Interviewer: What surface of the target does the binder cover?

Designer: A patch of loops and strand, bordered by helices, on a toxin from the Microgenomates group, or possibly one domain of it. Aromatic and aliphatic side chains lie among lysines and arginines.

Interviewer: Here is the target: MKPVRFSEEKNAWLKVNRGIDFEEISKSIKKGKIVKVINHPNKKRYPKQRMFLVNSRNYIFIVPFIEESEYIFLKTIYPSRKYTKQYLKVRRILK

And the starting minibinder, 90 residues long: MSVFDIYISESHDFDHITFLVEIEDEEGEFYYLFITAHSVELGREVLKEAFENIKEKLEKKYGKEIVDELYEELLKILEERIKKFLKSFQ

Structure prediction before any mutation:
Amino acid sequence: MKPVRFSEEKNAWLKVNRGIDFEEISKSIKKGKIVKVINHPNKKRYPKQRMFLVNSRNYIFIVPFIEESEYIFLKTIYPSRKYTKQYLKVRRILK
Amino acid sequence: MSVFDIYISESHDFDHITFLVEIEDEEGEFYYLFITAHSVELGREVLKEAFENIKEKLEKKYGKEIVDELYEELLKILEERIKKFLKSFQ
């Protein structure tokens, strides 16, 4: 996978305001914690963006990104109740 | 009260706010919207566009009155959050 890049200003904002940042997300990605890659649902406004669904802290985060020729640029991080229920409820049953 | 549970996450940039809006219905089905705004007016426009993509399905299940109420609730919440965001740069 291409090197990950992000805005340091946004990263600081995420750490302060959400308690998770791109460094933690990148670490989860390197550990193989991407459960899915999906297109951004708003293709009109975000035609180049896709989204990682990343398992971190037993929760699914939506991580919109743009793939460039030499790197992947992460845009932001959202916690997702939808995808946490979808992907992590099944995990409980298998135990 | 509402037929729907609404979950909103914000992401701030210096001149834009973006929302992930997740809507859970009584059956546990989720609908989601991404809203980007640099003004209250744009936020209204983007919400209207995004909501059209789920409106028909919701109205078929719950009727127009309930879905109109959901839309008005979303609009109120997003306008208030956009206004708060914009004021933080005064």

What kind of evidence do we have?

Designer: Both the structures and the effects of substitutions are computed, not measured. Each step alters the incumbent, the best binder so far, and is compared with it.

Interviewer: Which way does Y32W move binding?

Designer: Downward, in the prediction. On the binder's third strand, Tyr32 rests against target Pro41 and Tyr83 and hydrogen-bonds to the latter. Tryptophan also reaches target Ile38, Met51 and Ile62, but loses that bond. The extra bulk may fit poorly despite touching more.

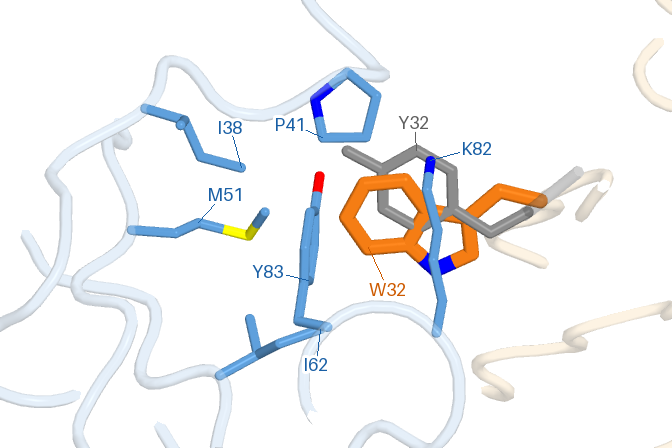
Y32W is shown with the old side chain gray, the new one orange and target residues, including Pro41 and Tyr83, blue. These views use one predicted model apiece and draw its polar contacts as dashes; some don't hold up in repeat predictions, and the text doesn't count them.

Interviewer: I need a binder at least as good as the incumbent. Does Y32R clear that bar?

Designer: No, it is predicted to fall far short, with no reliable placement on the target. Arginine replaces the ring against target Pro41 and Tyr83 with a positive charge, probably unwelcome on this basic surface.

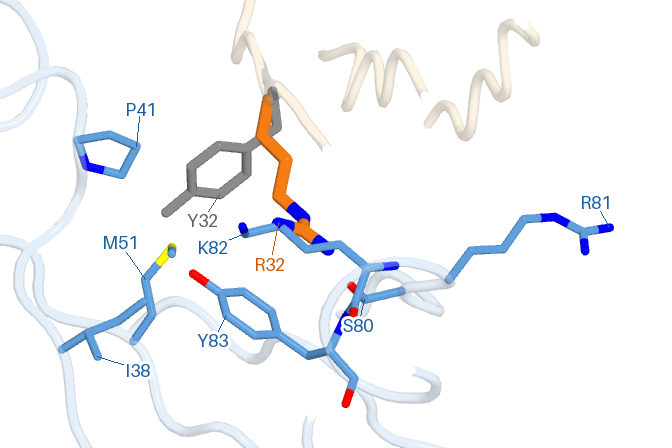
Y32R is overlaid on the incumbent's pose near target Pro41, Lys82 and Tyr83.

Interviewer: Does S11I+L42Y hurt or help?

Designer: It hurts predicted binding badly, leaving the pose uncertain. Binder Ser11, on the first strand, hydrogen-bonds to target Lys10 and Thr76, which isoleucine's side chain cannot do. Binder Leu42, on the first helix, only grazes target Arg45. I suspect the lost serine, but the effects aren't separated.

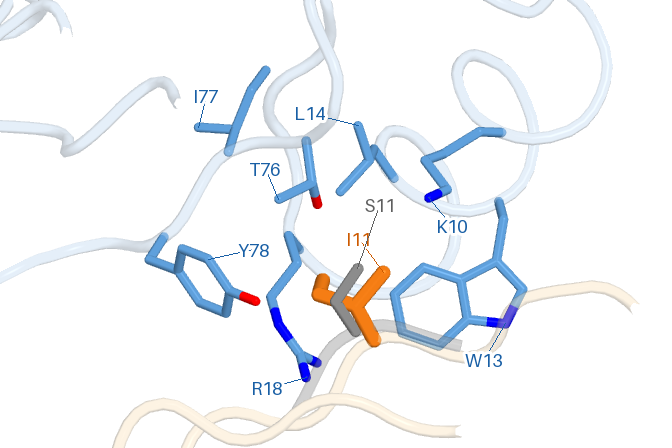
S11I is shown near target Lys10, Thr76 and Tyr78.

Interviewer: Does binding drop with E22R?

Designer: Yes, steeply in the model, and no dependable complex emerges. Glu22, on the binder's second strand, hydrogen-bonds to target Ser80 and the backbone of Arg81 and Lys82. Arginine cannot accept those bonds and would bring like charges together.

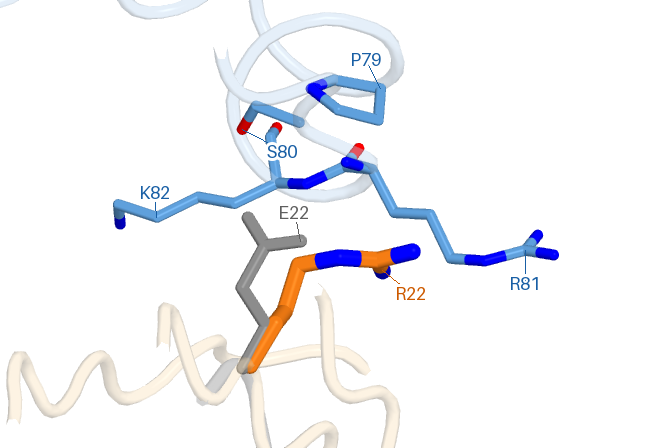
E22R is overlaid on the incumbent's pose beside target Ser80, Arg81 and Lys82.

Interviewer: Could S9R weaken the interaction?

Designer: Yes, it is expected to weaken it greatly. Ser9, on the binder's first strand, lightly brushes target Arg18, Tyr78 and Pro79. The variant has no trustworthy pose, so crowding and repulsion from target Arg18 are only inferences.

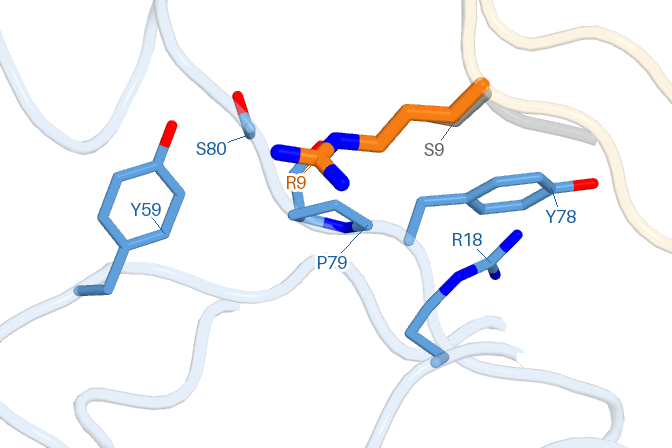
S9R is overlaid on the incumbent's pose near target Arg18, Tyr78 and Pro79.

Interviewer: Would D13R+V46M improve, impair or maintain binding?

Designer: Likely impair it severely; the prediction finds no convincing arrangement. Binder Asp13, in a loop, forms a salt bridge with target Lys10, while binder Val46, on the first helix, leans on target Arg45. Reversing the charge is a plausible cause, though methionine may contribute.

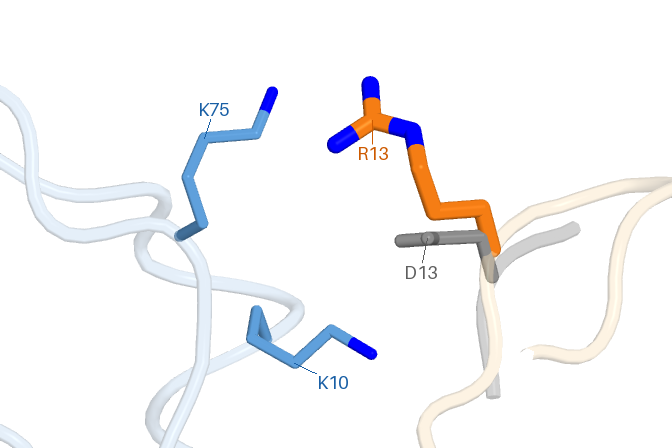
D13R is shown with target Lys10 and Lys75.

Interviewer: In which direction does L20W take binding?

Designer: Sharply downward, by the computation. Leu20, on the binder's second strand, sits against target Tyr78. Tryptophan's fused rings may be too large there, though its placement is too uncertain to show a clash.

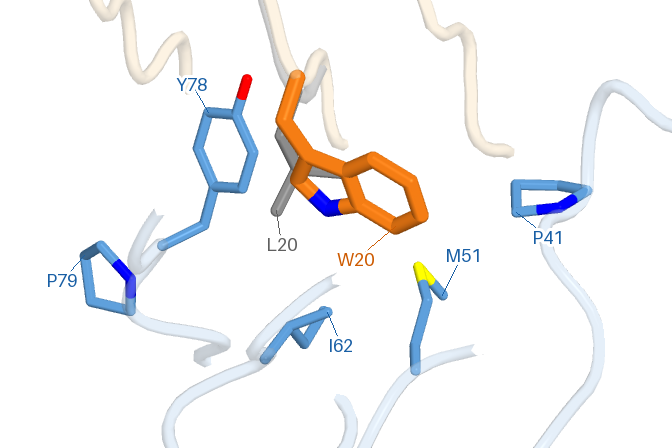
L20W is shown near target Ile62 and Tyr78.

Interviewer: Is S11Q+V46W at least as good as the incumbent?

Designer: No, it is predicted to be far worse, without a credible pose. Glutamine is polar but may be too long to reproduce serine's bonds to target Lys10 and Thr76. Tryptophan may crowd target Arg45, where valine fits. Either could be responsible.

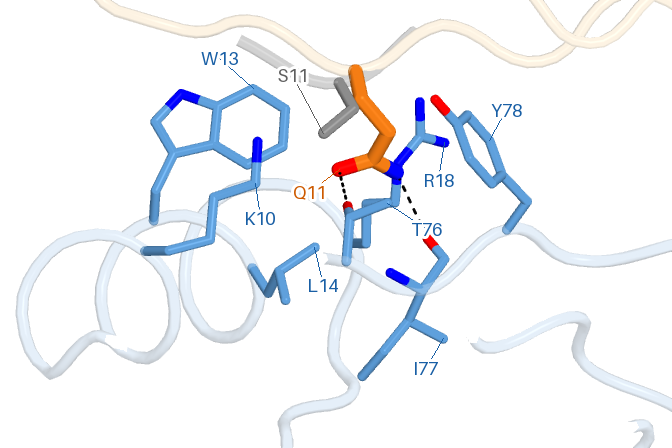
S11Q is shown among target Lys10, Trp13 and Thr76.

Interviewer: Does F19I+E22D help or hurt?

Designer: It hurts heavily in the prediction, and the binder's position becomes unclear. Its second-strand Phe19 only skims target Tyr78. Aspartate keeps binder Glu22's charge but is shorter, so it may miss target Ser80 and the adjoining backbone. That suggests reach matters, although the phenylalanine change could also count.

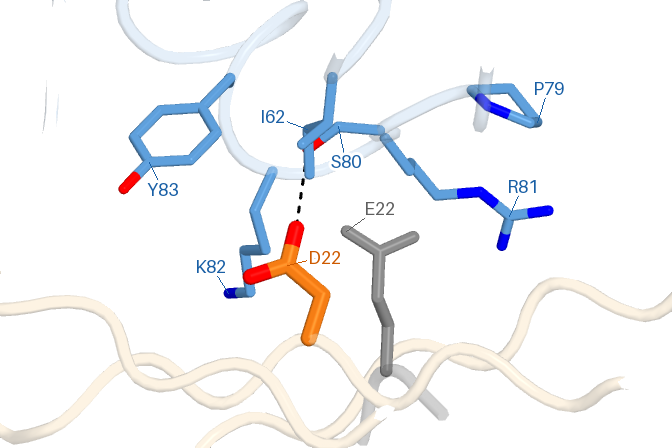
E22D is shown beside target Ser80, Arg81 and Lys82.

Interviewer: Judge V46I: does binding drop?

Designer: No, predicted binding holds steady. Isoleucine lies against target Arg45 just as valine does, and the extra carbon seems to add nothing. The starting design remains the incumbent.

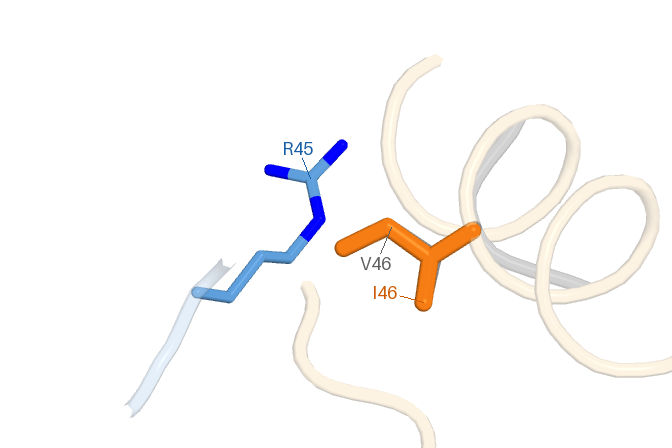
V46I is shown with target Arg45.

Interviewer: Could R44K weaken the interaction?

Designer: Unlikely; it is predicted to strengthen it, and becomes the incumbent. Neither residue at this first-helix position keeps contact with the target. Elsewhere, binder Phe34 gains packing against target Ile62, and binder Thr36 against target Tyr46. The contacts don't explain how lysine brings that about.

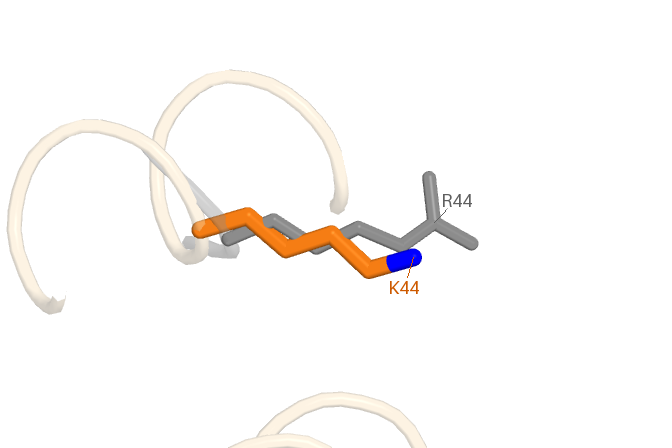
R44K is shown with no target residue close enough to draw.

Interviewer: What is your estimate for T18Y?

Designer: It likely impairs binding, according to the model, so threonine stays. On the binder's second strand, both residues make only glancing contact with target Tyr46 and Tyr78, which leaves the decline unexplained.

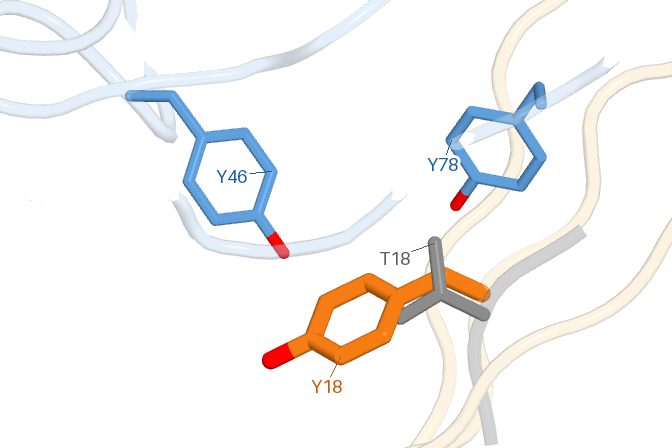
T18Y is shown with target Tyr46 and Tyr78.

Interviewer: Which way does binding go with S9V?

Designer: Upward in the prediction, and the substitution is kept. Where serine hardly meets target Tyr78 and Pro79, valine nestles against both. A compact nonpolar group plausibly suits these rings, whereas the long, charged arginine does not.

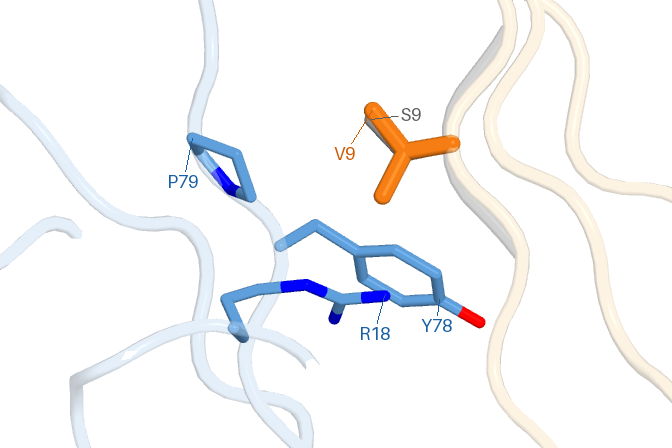
S9V is shown near target Arg18, Tyr78 and Pro79.

Interviewer: Does Y7F+F34N+V40I measure up to the incumbent?

Designer: No, its computed binding falls far short, with no reliable pose. Binder Phe34, on the third strand, contacts target His40, Pro41, Met51, Ile62 and Tyr78, a largely nonpolar cluster that small, polar asparagine probably cannot fill. Binder Tyr7 rests on target Arg81, and binder Val40 has no lasting contact. Losing the phenylalanine is the likeliest cause, but it isn't isolated.

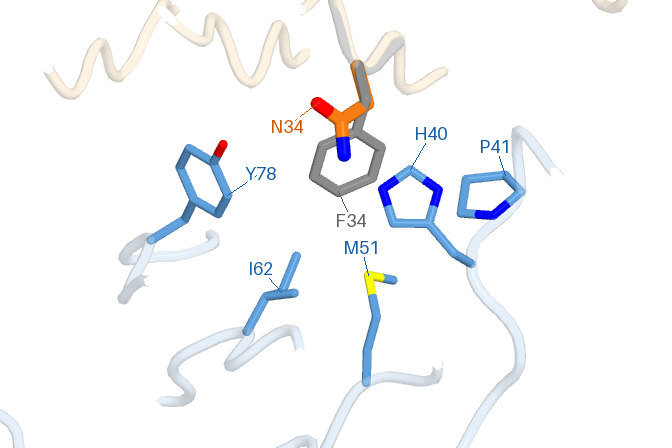
F34N is overlaid on the incumbent's pose among target His40, Pro41, Met51, Ile62 and Tyr78.

Interviewer: Does T18S+Y32I hurt or help?

Designer: It helps, in the model, and both carry forward. In the incumbent, binder Thr18 now hydrogen-bonds to target Tyr78, which serine scarcely reaches. Isoleucine keeps tyrosine's current contact with target Lys82 but gives up target Ile62 and Tyr83, hydrogen bond included. Binder Leu20 gains target Ile62, while binder Thr36 loses a bond to target Tyr46. Smaller side chains may let the sheet settle better despite the lost bonds, but neither substitution earns the credit alone.

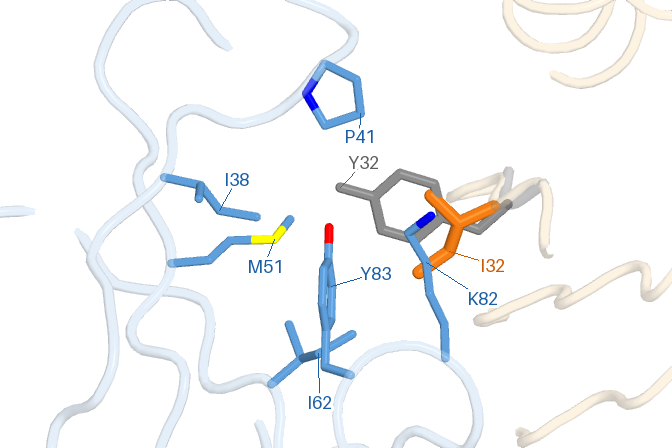
Y32I is shown near target Ile62, Lys82 and Tyr83.

Interviewer: Does binding fall with I32V?

Designer: No, it is predicted to stay level. Both branched side chains touch target Lys82, so the extra carbon appears dispensable. The incumbent keeps isoleucine.

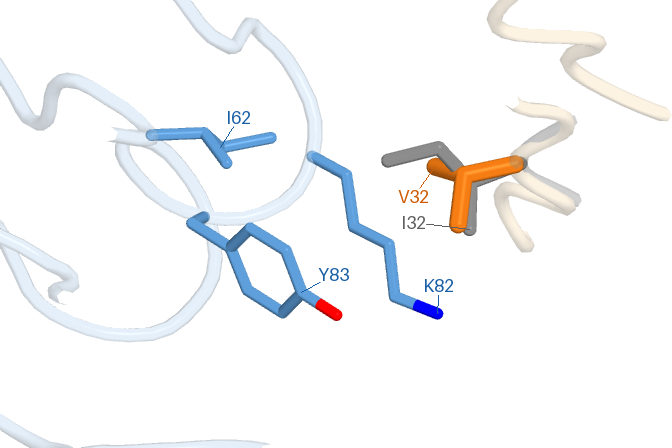
I32V is shown with target Ile62, Lys82 and Tyr83.

Interviewer: Might F30M+T36D+F89L weaken binding?

Designer: Unlikely; binding is expected to strengthen, and this becomes the incumbent. On the binder's third strand, Met30 preserves phenylalanine's packing against target Arg81 and Lys82 and its backbone bond to the latter. Binder Asp36 hydrogen-bonds to target Tyr46, which threonine by now only brushes. Position 89, on the binder's second helix, has no stable target contact either way. A carboxylate accepting tyrosine's hydroxyl is an attractive explanation, but the three changes come together.

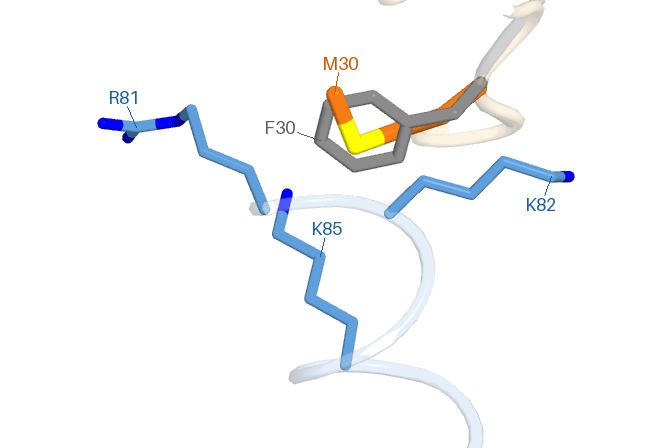
F30M is shown beside target Arg81, Lys82 and Lys85.

Interviewer: Does L20Y improve, impair or maintain binding?

Designer: It likely maintains predicted binding, so leucine stays. Tyrosine retains the contacts with target Ile62 and Tyr78 and adds packing and a hydrogen bond at target Ser80. Binder Glu22 trades its packing there for a salt bridge with target Arg81. These changes may offset each other, and a single ring seems to fit where tryptophan does not.

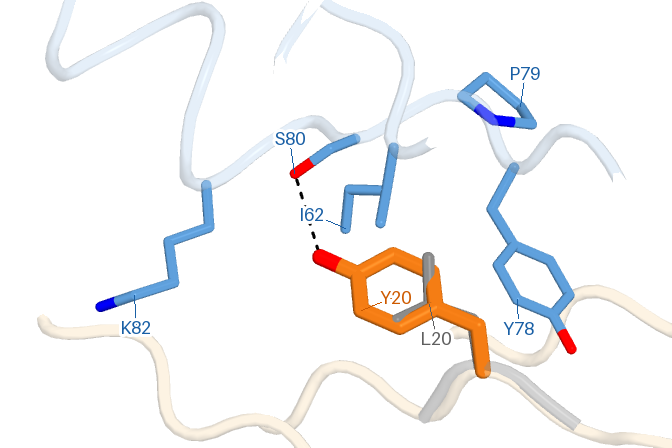
L20Y is shown near target Ile62, Tyr78 and Ser80.

Interviewer: Which design is best overall?

Designer: The one carrying S9V+T18S+F30M+Y32I+T36D+R44K+F89L. It is predicted to bind far better than the start, with a confidently modelled interface.

Its sequence is: MSVFDIYIVESHDFDHISFLVEIEDEEGEMYILFIDAHSVELGKEVLKEAFENIKEKLEKKYGKEIVDELYEELLKILEERIKKFLKSLQ

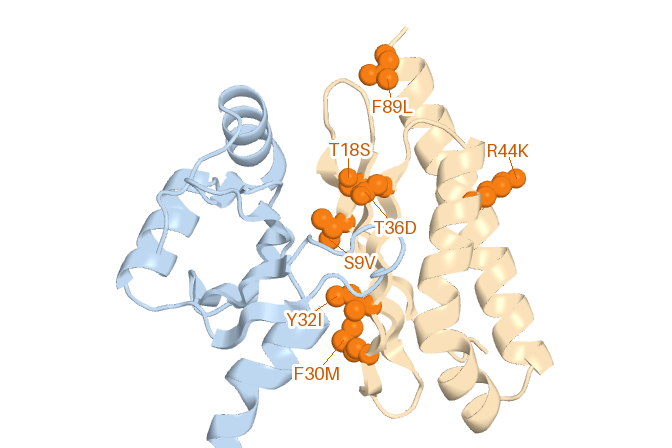
The whole final complex shows the target pale blue, the binder pale orange and side chains that differ from the start as orange spheres.

Interviewer: So what does this target want from a binder?

Designer: The predictions favor a sheet with a nonpolar centre. The binder's aromatic Phe34 meets the cluster around target Met51, its compact Val9 meets target Tyr78 and Pro79, and leucine or tyrosine at position 20 covers target Ile62 and Tyr78. Binder Met30, with isoleucine or valine at 32, lies along target Lys82.

Around that centre they favor well-placed polar groups: binder Ser11 for target Lys10 and Thr76, binder Glu22 for target Ser80 and the neighbouring backbone, and perhaps binder Asp36 for target Tyr46. The best design also pairs its acids with the basic rim: Asp13 with target Lys10, Glu24 with target Lys85, and Glu45 and Glu49 with target Arg45.

They disfavor arginine at binder positions 9, 22 and 32, tryptophan at 20 and 32, and tyrosine at 18. With less certainty, since those substitutions come in combinations, they also argue against enlarging the binder's Ser11, reversing the charge of its Asp13, shortening its Glu22 or making its Phe34 small and polar.